# Reading an antibody interface on a four-helix bundle

The starting design is an antibody Fv that sits across the helices of its target, a four-helix bundle protein. Every structure and effect on binding described here is computed, not measured in an experiment.

The target's sequence is: MRNDKDNLIVKLTFEFALEIISFSEEIRKTNRFEMASQIFRSGTSIGANIREAQNAESKADFIHKFKISAKETDELLFWLELCQNSEFYPNPNEELFKKLQSINLIISKIISSSKKG

The starting design's is: VH: EVQLVESGGGLVQPGGSLRLSCAASGFTFSDFGMNWVRQAPGKGLEWVGEIFNADLGYTTHYAESVKGRFTISRDDSKNSLYLQMNSLKTEDTAVYYCARLVFMGFFIEDEDDRKDPWGQGTTVTVSS VL: DIVMTQTPLSLSVTPGQPASISCKSSQSLLAVLGVQVLNWVLQKPGQSPQRLIYEGSNRDSGVPDRFSGSGSGTDFTLKISRVEAEDVGVYYCMQIILLVTFGQGTKLEIK

Backbone model:
């Protein structure tokens, strides 16, 4: 079996999830629990689905897990952009966006390589 | 047989524009992302950018050195890849290749679809 | 961005002797399913680039078995067990896991 700790996308999404947890706690300190919850769920789900994909039962199941992570990535980007453009929430730092963009790129390339039409 | 053929290179002055084309044949073009790679005289290979297929919304990415000046597009009905180059600089002088670069062959059963075909290149010269 | 660093940048090799080229990446190139997303590309004089090795260690069809790729994570090596005259050209490592970047190239010449 492969060592999941050395896998770049597994590592990046785990590190990103830790950063998302920290940012969601920053929002919770302002009592904006709905936004904090949305960001926490979508941001940690990216890595959770990638981790599940490492044990997928088929090629189709593997790609399906990655497509779920892609959807969560798009949703999270929307929430982070709302935070950036609203006076009611803390601003996400630029490194959070940069890491999400890198994650999105890798996920997209893996899905594209499947040719599952 | 998989083939990629670039065209549209030539001599252009700094600040000018040029559009390169790449005609693809021998594979299902619409299934694959495509890339442009360039090579300045006497220098190494430099990636210019990519465009994904329709399933990924034709999303493009660019090297920092060309971002904002170059635009990649494709026409799946014509099996064609394009590179629009604007605000050209002398450092853009290079042979430009189109290439299909496969990310992971694990999911690809057809041996020909696992290959990375490159075109023969088209030369762009930017000088006064 | 993932930086790819090749050493040496130039090799001059007596025919029949081995050659070894190192490629180091600034980040791990291990993708999912144990795949190392590292390719080796050869550009022979006057020709377009062509891939020799994909996913770290797999030879493309038609590539002689004297070529071998090895390594993992951030450290990769291309070896030619016995260099022949047809092997002259410039060798590039490249990664495609996060955008696409090439090493500087290693020029192989016969002495």

With each chain numbered sequentially, the heavy-chain loops CDR-H2 and CDR-H3 and the light-chain loop CDR-L3 gather around the target's last helix, from S102 to S114. There, heavy-chain E50 forms a salt bridge with target K109. CDR-L1 reaches target D6, N7 and L8, along with the aromatic pair F62 and F66.

Each design below is made from the best one so far, called the parent. Substitutions carry forward only when they improve on it.

## Light-chain V100E

Light-chain V100, in CDR-L3, only grazes target K109. What is glutamate here likely to do to binding? Diminish it, the prediction says.

The glutamate also stays at the fringe of K109 and forms no salt bridge. It may pay the cost of shedding water without gaining a partner.

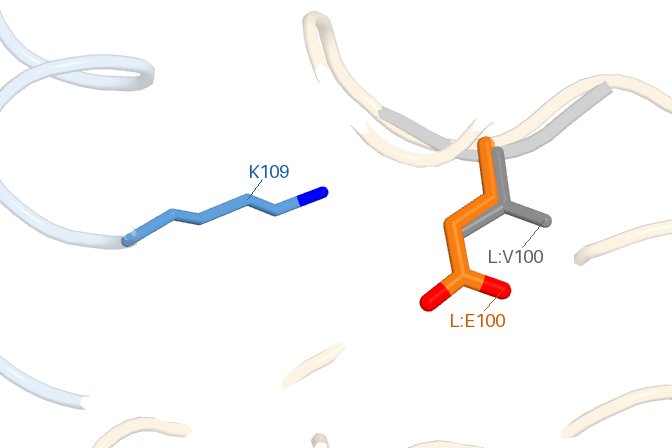
Light-chain V100E beside target K109, with the old side chain gray, the new one orange and the target blue. Dashes in these pictures mark polar contacts in a single prediction; the text goes by what most predictions agree on, which may be fewer bonds.

## Heavy-chain F32R

Heavy-chain F32, in CDR-H1, has no consistent contact with the target. Can arginine be regarded as beneficial? No, it is predicted to be inconsequential.

The arginine reaches target K116, but a contact between like charges probably offers little.

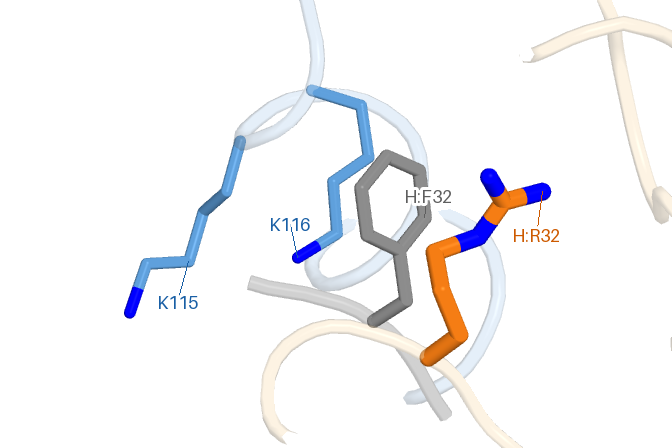
Heavy-chain F32R with target K115 and K116.

## Heavy-chain M104L

Heavy-chain M104, in CDR-H3, brushes target S113. Is binding enhanced by leucine? No, modelled binding is essentially unaltered.

The leucine rests against target I110. Elsewhere, the heavy-chain F103 backbone hydrogen-bonds to target S113, and light-chain Q27 meets target L8. The contacts don't explain why these additions bring no gain.

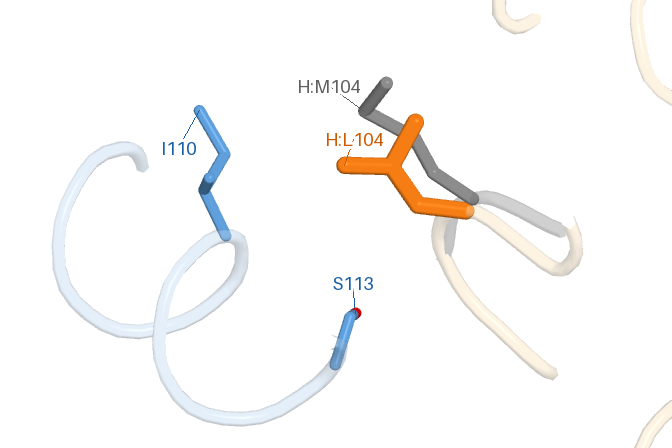
Heavy-chain M104L with target I110 and S113.

## Heavy-chain F52Y and light-chain L98T

Heavy-chain F52, in CDR-H2, lies against target L105 and K109, while light-chain L98, in CDR-L3, covers target S102, L105 and I106. Would one expect a design with tyrosine and threonine here to bind less well than the parent? Yes, weaker binding is expected.

The tyrosine only skims the target, and the threonine keeps just I106. Heavy-chain N53 gains hydrogen bonds to the target backbone at K115 and G117, which apparently cannot make up for looser packing. Either substitution could be responsible.

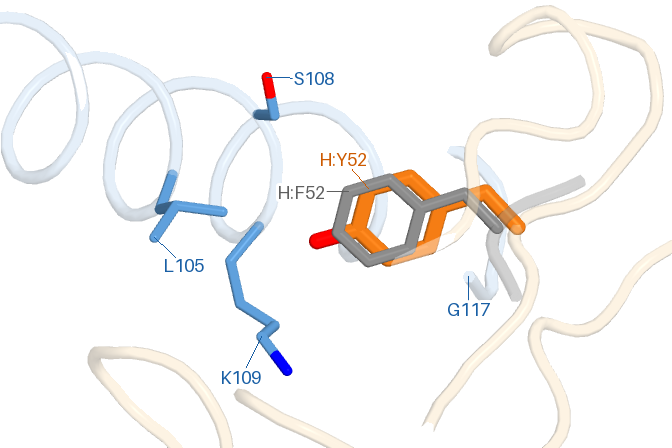
Heavy-chain F52Y with target L105, S108, K109 and G117.

## Light-chain V32Y and L99I

Light-chain V32, in CDR-L1, touches target F62, F66 and I110. Light-chain L99, in CDR-L3, touches target L105 and hydrogen-bonds to K109 through its backbone. Does this pair of substitutions improve binding, or is it a liability? Neither; it is predicted to be neutral.

The tyrosine spreads to target N7, I9, I50 and Q54 and bonds to the I50 backbone, but leaves I110. The isoleucine keeps L105, while the K109 bond passes to light-chain L98. Light-chain L33 loses target F62, so gains and losses may cancel.

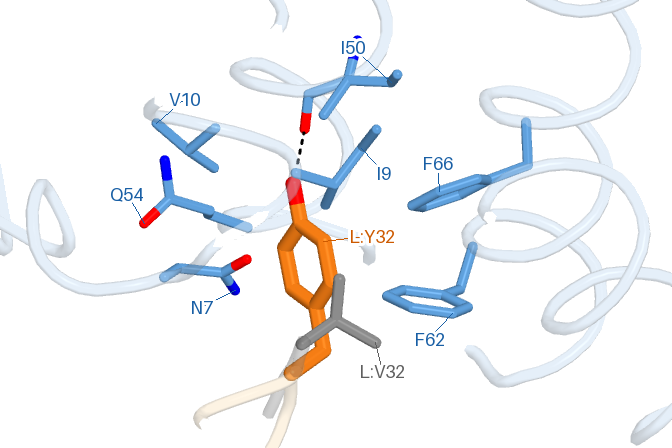
Light-chain V32Y with target N7, I9, I50, Q54, F62 and F66.

## Light-chain L99W

The parent still has light-chain L99 against target L105, with its backbone bonded to K109. What is tryptophan likely to do? Nothing much, by the computation.

It preserves those contacts and adds target Q101. The position seems to have room for a large ring without rewarding it.

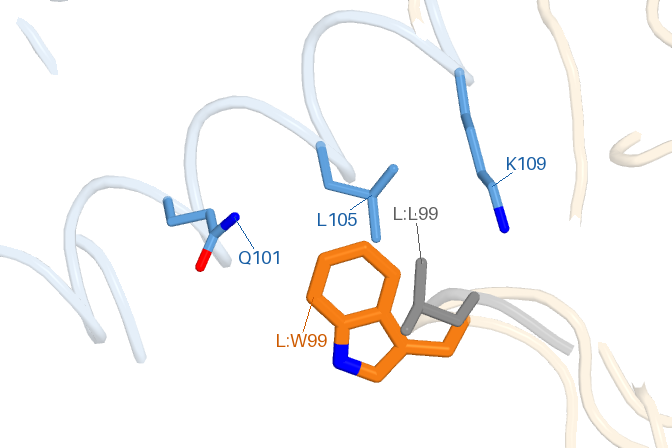
Light-chain L99W with target Q101, L105 and K109.

## Heavy-chain E109W and light-chain L98Q

Heavy-chain E109, in CDR-H3, just reaches target K59, and light-chain L98 sits on target S102, L105 and I106. Can tryptophan and glutamine be regarded as beneficial? No, together they are predicted to be strongly detrimental.

The antibody can no longer be placed reliably on the target, so there are no new contacts to read. A polar amide may suit the leucine's greasy site poorly, though the bulky tryptophan could also contribute.

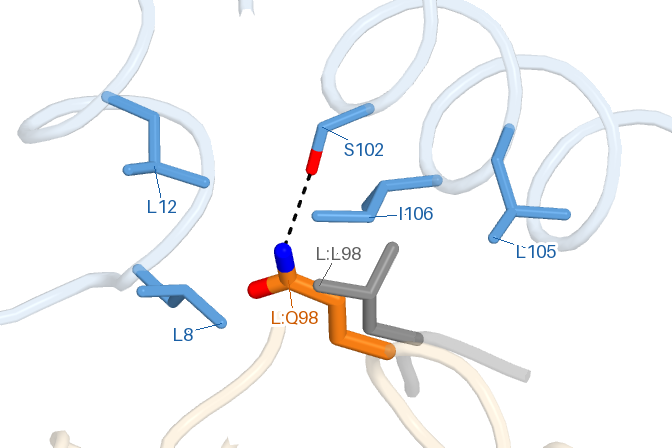
Light-chain L98Q with target L8, L12, S102, L105 and I106.

## Light-chain V32P

Light-chain V32 faces the hydrophobic patch of target F62, F66 and I110. Is binding enhanced by proline? Yes, predicted binding is enhanced, and this design becomes the parent.

Proline keeps that patch and adds target N7 and I9. Light-chain Q27 gains target L8, although light-chain A31 loses its backbone hydrogen bond to target N7. The compact ring may steady the loop, and unlike the earlier tyrosine it stays in touch with I110.

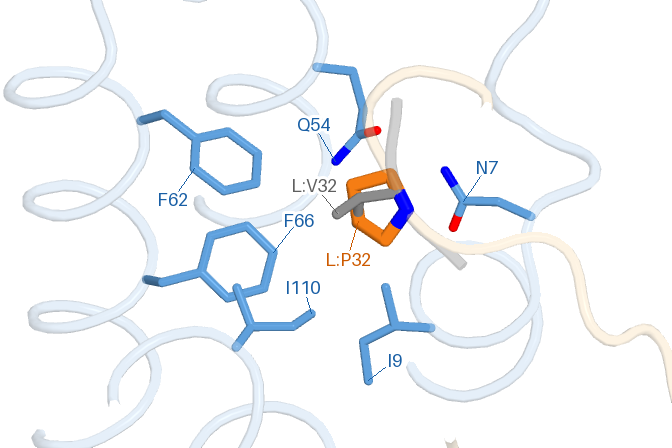
Light-chain V32P with target N7, I9, Q54, F62, F66 and I110.

## Light-chain L98R

Here light-chain L98, which covers target S102, L105 and I106, changes alone. Would one anticipate weaker binding with arginine? Yes, far weaker binding is predicted.

Arginine hydrogen-bonds to target S102 but gives up the hydrophobic contacts, and neighboring light-chain I97 loses target I106. This surface appears to want a nonpolar partner, which also fits the threonine and glutamine designs.

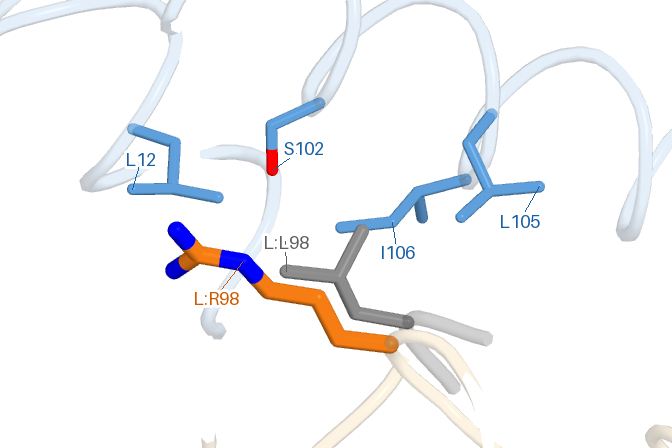
Light-chain L98R with target L12, S102, L105 and I106.

## Heavy-chain G33I and light-chain I96G

Heavy-chain G33, in CDR-H1, makes no lasting target contact. Light-chain I96, in CDR-L3, hydrogen-bonds to target K109 through its backbone. Does exchanging these residue types improve binding, or is it a liability? It greatly improves computed binding, and both substitutions enter the parent.

The glycine retains the K109 bond, which needs no side chain, and the isoleucine lightly touches target S112. CDR-H3 contacts shift: heavy-chain M104 and F106 take over target K109 and I110, respectively, from heavy-chain F103. Redistributing bulk may let that loop settle better, but neither substitution can be credited alone.

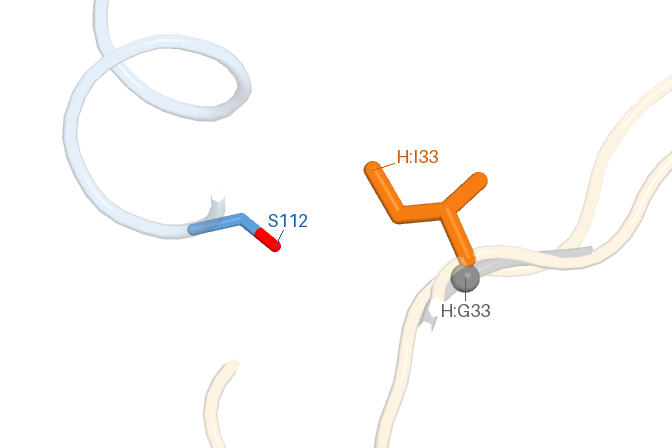
Heavy-chain G33I with target S112.

## Heavy-chain F107I

Heavy-chain F107, in CDR-H3, spans target K59, F62 and S114. What is isoleucine likely to do to binding? It is predicted to diminish it.

Isoleucine keeps S114 and finds target I63 but loses K59 and F62, while heavy-chain F106 leaves target I110. A broad aromatic ring probably bridges these helices better than a shorter, branched side chain.

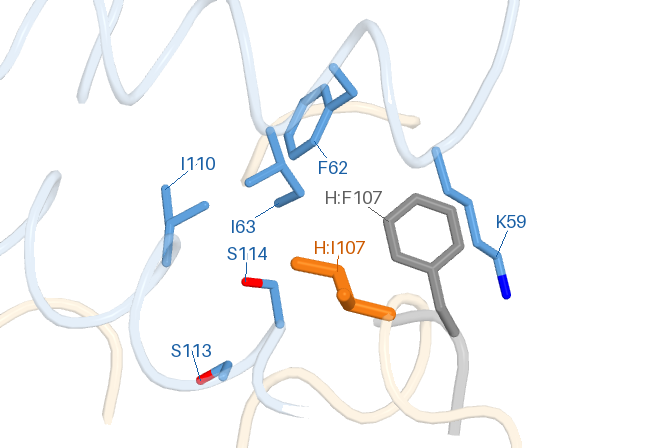
Heavy-chain F107I with target K59, F62, I63 and S114.

## Light-chain L33S and L98D

Light-chain L33, in CDR-L1, leans on target F62. Light-chain L98 covers target S102, L105 and I106, and in this parent its backbone bonds to K109. Can serine and aspartate be regarded as beneficial? No, the prediction makes them severely detrimental.

No dependable arrangement of the complex emerges. Aspartate fits the pattern of polar residues faring badly at light-chain position 98, although removing the leucine beside F62 may add to the damage.

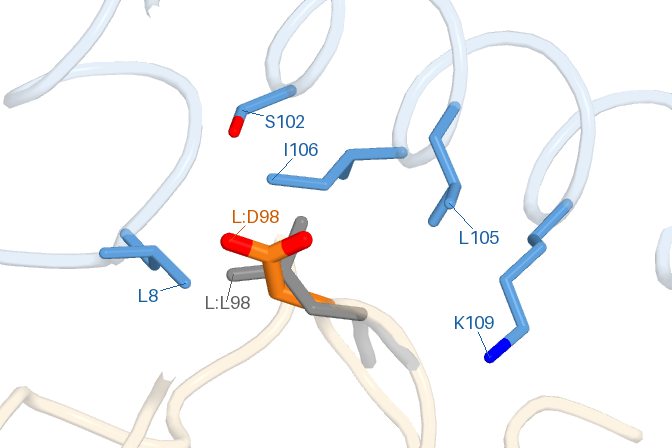
Light-chain L98D with target L8, S102, L105, I106 and K109.

## Heavy-chain L56F and light-chain L99P

Heavy-chain L56, in CDR-H2, contacts target S112, and light-chain L99 contacts target L105. Is binding enhanced by phenylalanine and proline? No, modelled binding is greatly diminished.

The phenylalanine adds target S108 and I111. The proline keeps L105, but heavy-chain H61, in the framework, and light-chain L98 both lose it. Since isoleucine and tryptophan are tolerated at position 99, proline may be distorting CDR-L3, though the phenylalanine cannot be ruled out.

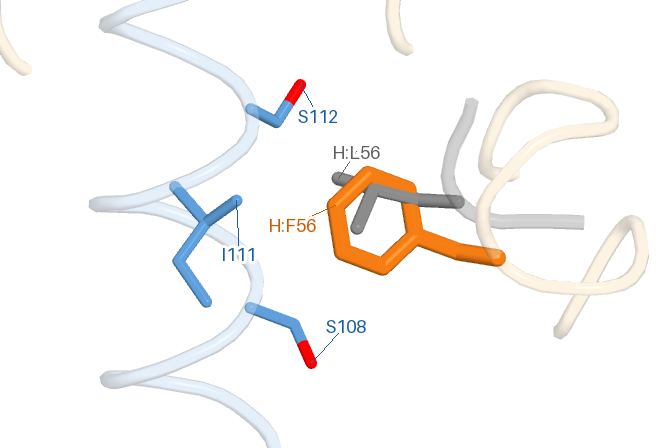
Heavy-chain L56F with target S108, I111 and S112.

## Heavy-chain F107G and light-chain G96T

Heavy-chain F107 lies across target K59, F62 and S114, and the light-chain G96 backbone bonds to target K109. Would one expect glycine and threonine to bind less well than the parent's residues? Yes, weaker binding is expected.

The glycine makes only glancing contacts, while the threonine keeps the K109 bond. Heavy-chain F103 reclaims target K109 and I110 from heavy-chain M104 and F106. The missing ring, this reversal of the earlier shift, or both could explain the decline.

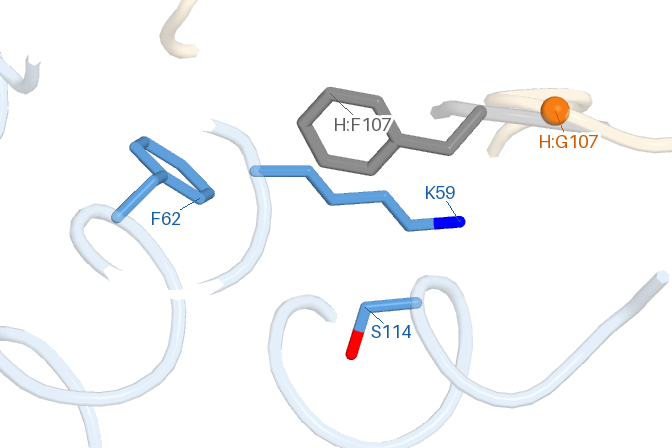
Heavy-chain F107G with target K59, F62 and S114.

## Heavy-chain N53E

Heavy-chain N53, in CDR-H2, makes marginal contact with target S112. Does glutamate improve binding, or is it a liability? It improves predicted binding and joins the parent.

Glutamate hydrogen-bonds to S112, plausibly because its longer side chain brings an acceptor within reach of the serine hydroxyl. Target K116 also gains a hydrogen bond with the heavy-chain D31 backbone and a contact with heavy-chain I108.

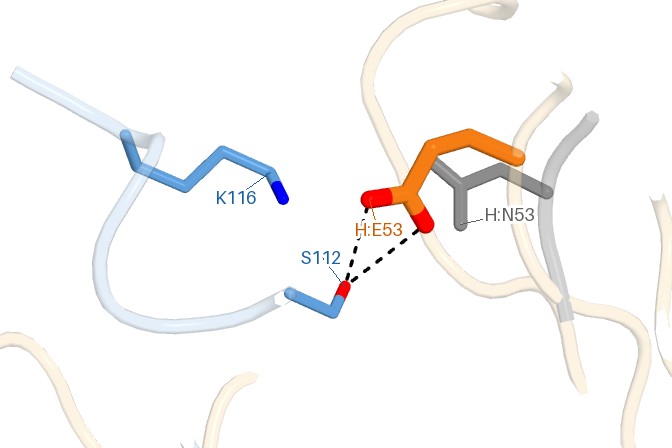
Heavy-chain N53E with target S112 and K116.

## Light-chain S28L

Light-chain S28, in CDR-L1, hydrogen-bonds to the backbone of target D6. What is leucine likely to do? Little, as computed binding stays about the same.

Leucine trades the bond for packing against target N7 and L8. With other contacts shifting both ways, the exchange looks roughly even.

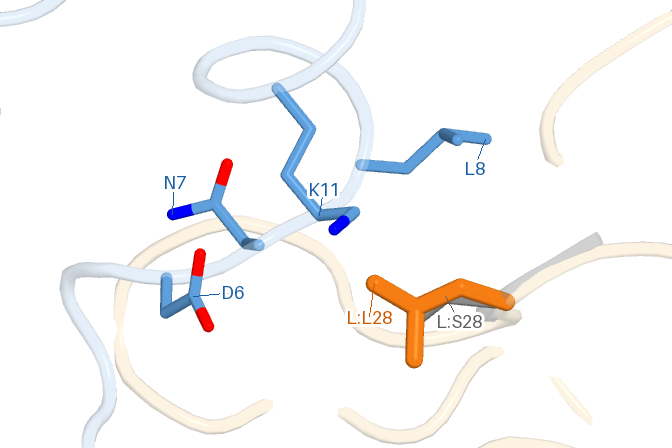
Light-chain S28L with target D6, N7, L8 and K11.

## Heavy-chain E50L and light-chain Q27K

Heavy-chain E50, in CDR-H2, holds the salt bridge to target K109, and light-chain Q27, in CDR-L1, grazes target L8. Can leucine and lysine be regarded as beneficial? No, they are predicted to be highly detrimental.

Neither new residue keeps a stable target contact. Heavy-chain D31 also loses target K116, and heavy-chain F106 loses target S113 and S114. Leaving K109 without its countercharge is the likeliest cause, though the two substitutions are not tested separately.

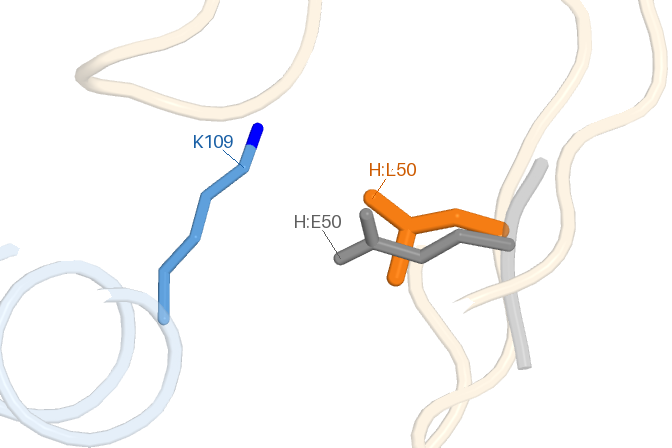
Heavy-chain E50L with target K109.

## The resulting design and what the target wants

The best design overall carries heavy-chain G33I and N53E with light-chain V32P and I96G. It is predicted to bind far better than the start, through a confidently modelled interface.

Its sequence is: VH: EVQLVESGGGLVQPGGSLRLSCAASGFTFSDFIMNWVRQAPGKGLEWVGEIFEADLGYTTHYAESVKGRFTISRDDSKNSLYLQMNSLKTEDTAVYYCARLVFMGFFIEDEDDRKDPWGQGTTVTVSS VL: DIVMTQTPLSLSVTPGQPASISCKSSQSLLAPLGVQVLNWVLQKPGQSPQRLIYEGSNRDSGVPDRFSGSGSGTDFTLKISRVEAEDVGVYYCMQGILLVTFGQGTKLEIK

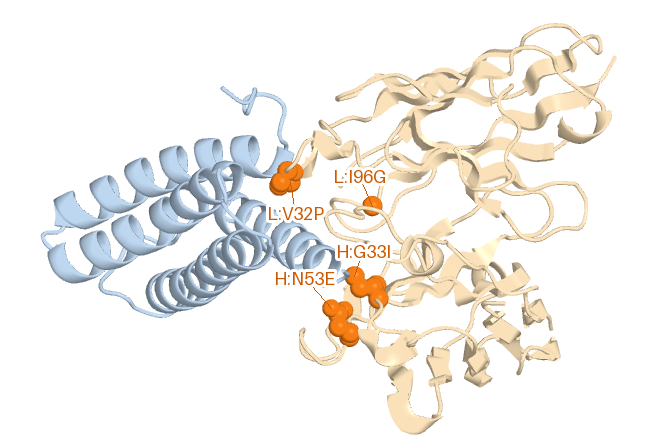
The whole final complex, with the target pale blue, the binder pale orange and side chains that differ from the start as orange spheres.

The predictions favor a binder that surrounds target K109 with an acidic side chain at heavy-chain position 50 and backbone hydrogen bonds from CDR-L3. Beside it, they favor leucine at light-chain 98 over target L105 and I106. Around target F62, they prefer a compact proline at light-chain 32 and an aromatic ring at heavy-chain 107. Glutamate at heavy-chain 53 suits target S112, and isoleucine at heavy-chain 33 with glycine at light-chain 96 is favored as a pair.

They argue against polar or charged residues at light-chain 98, glutamate at light-chain 100 and smaller side chains at heavy-chain 107. On evidence from paired substitutions only, they also caution against proline at light-chain 99 and removing the K109 salt bridge. Extra contact alone, as at heavy-chain 32 or light-chain 99, brings no predicted gain.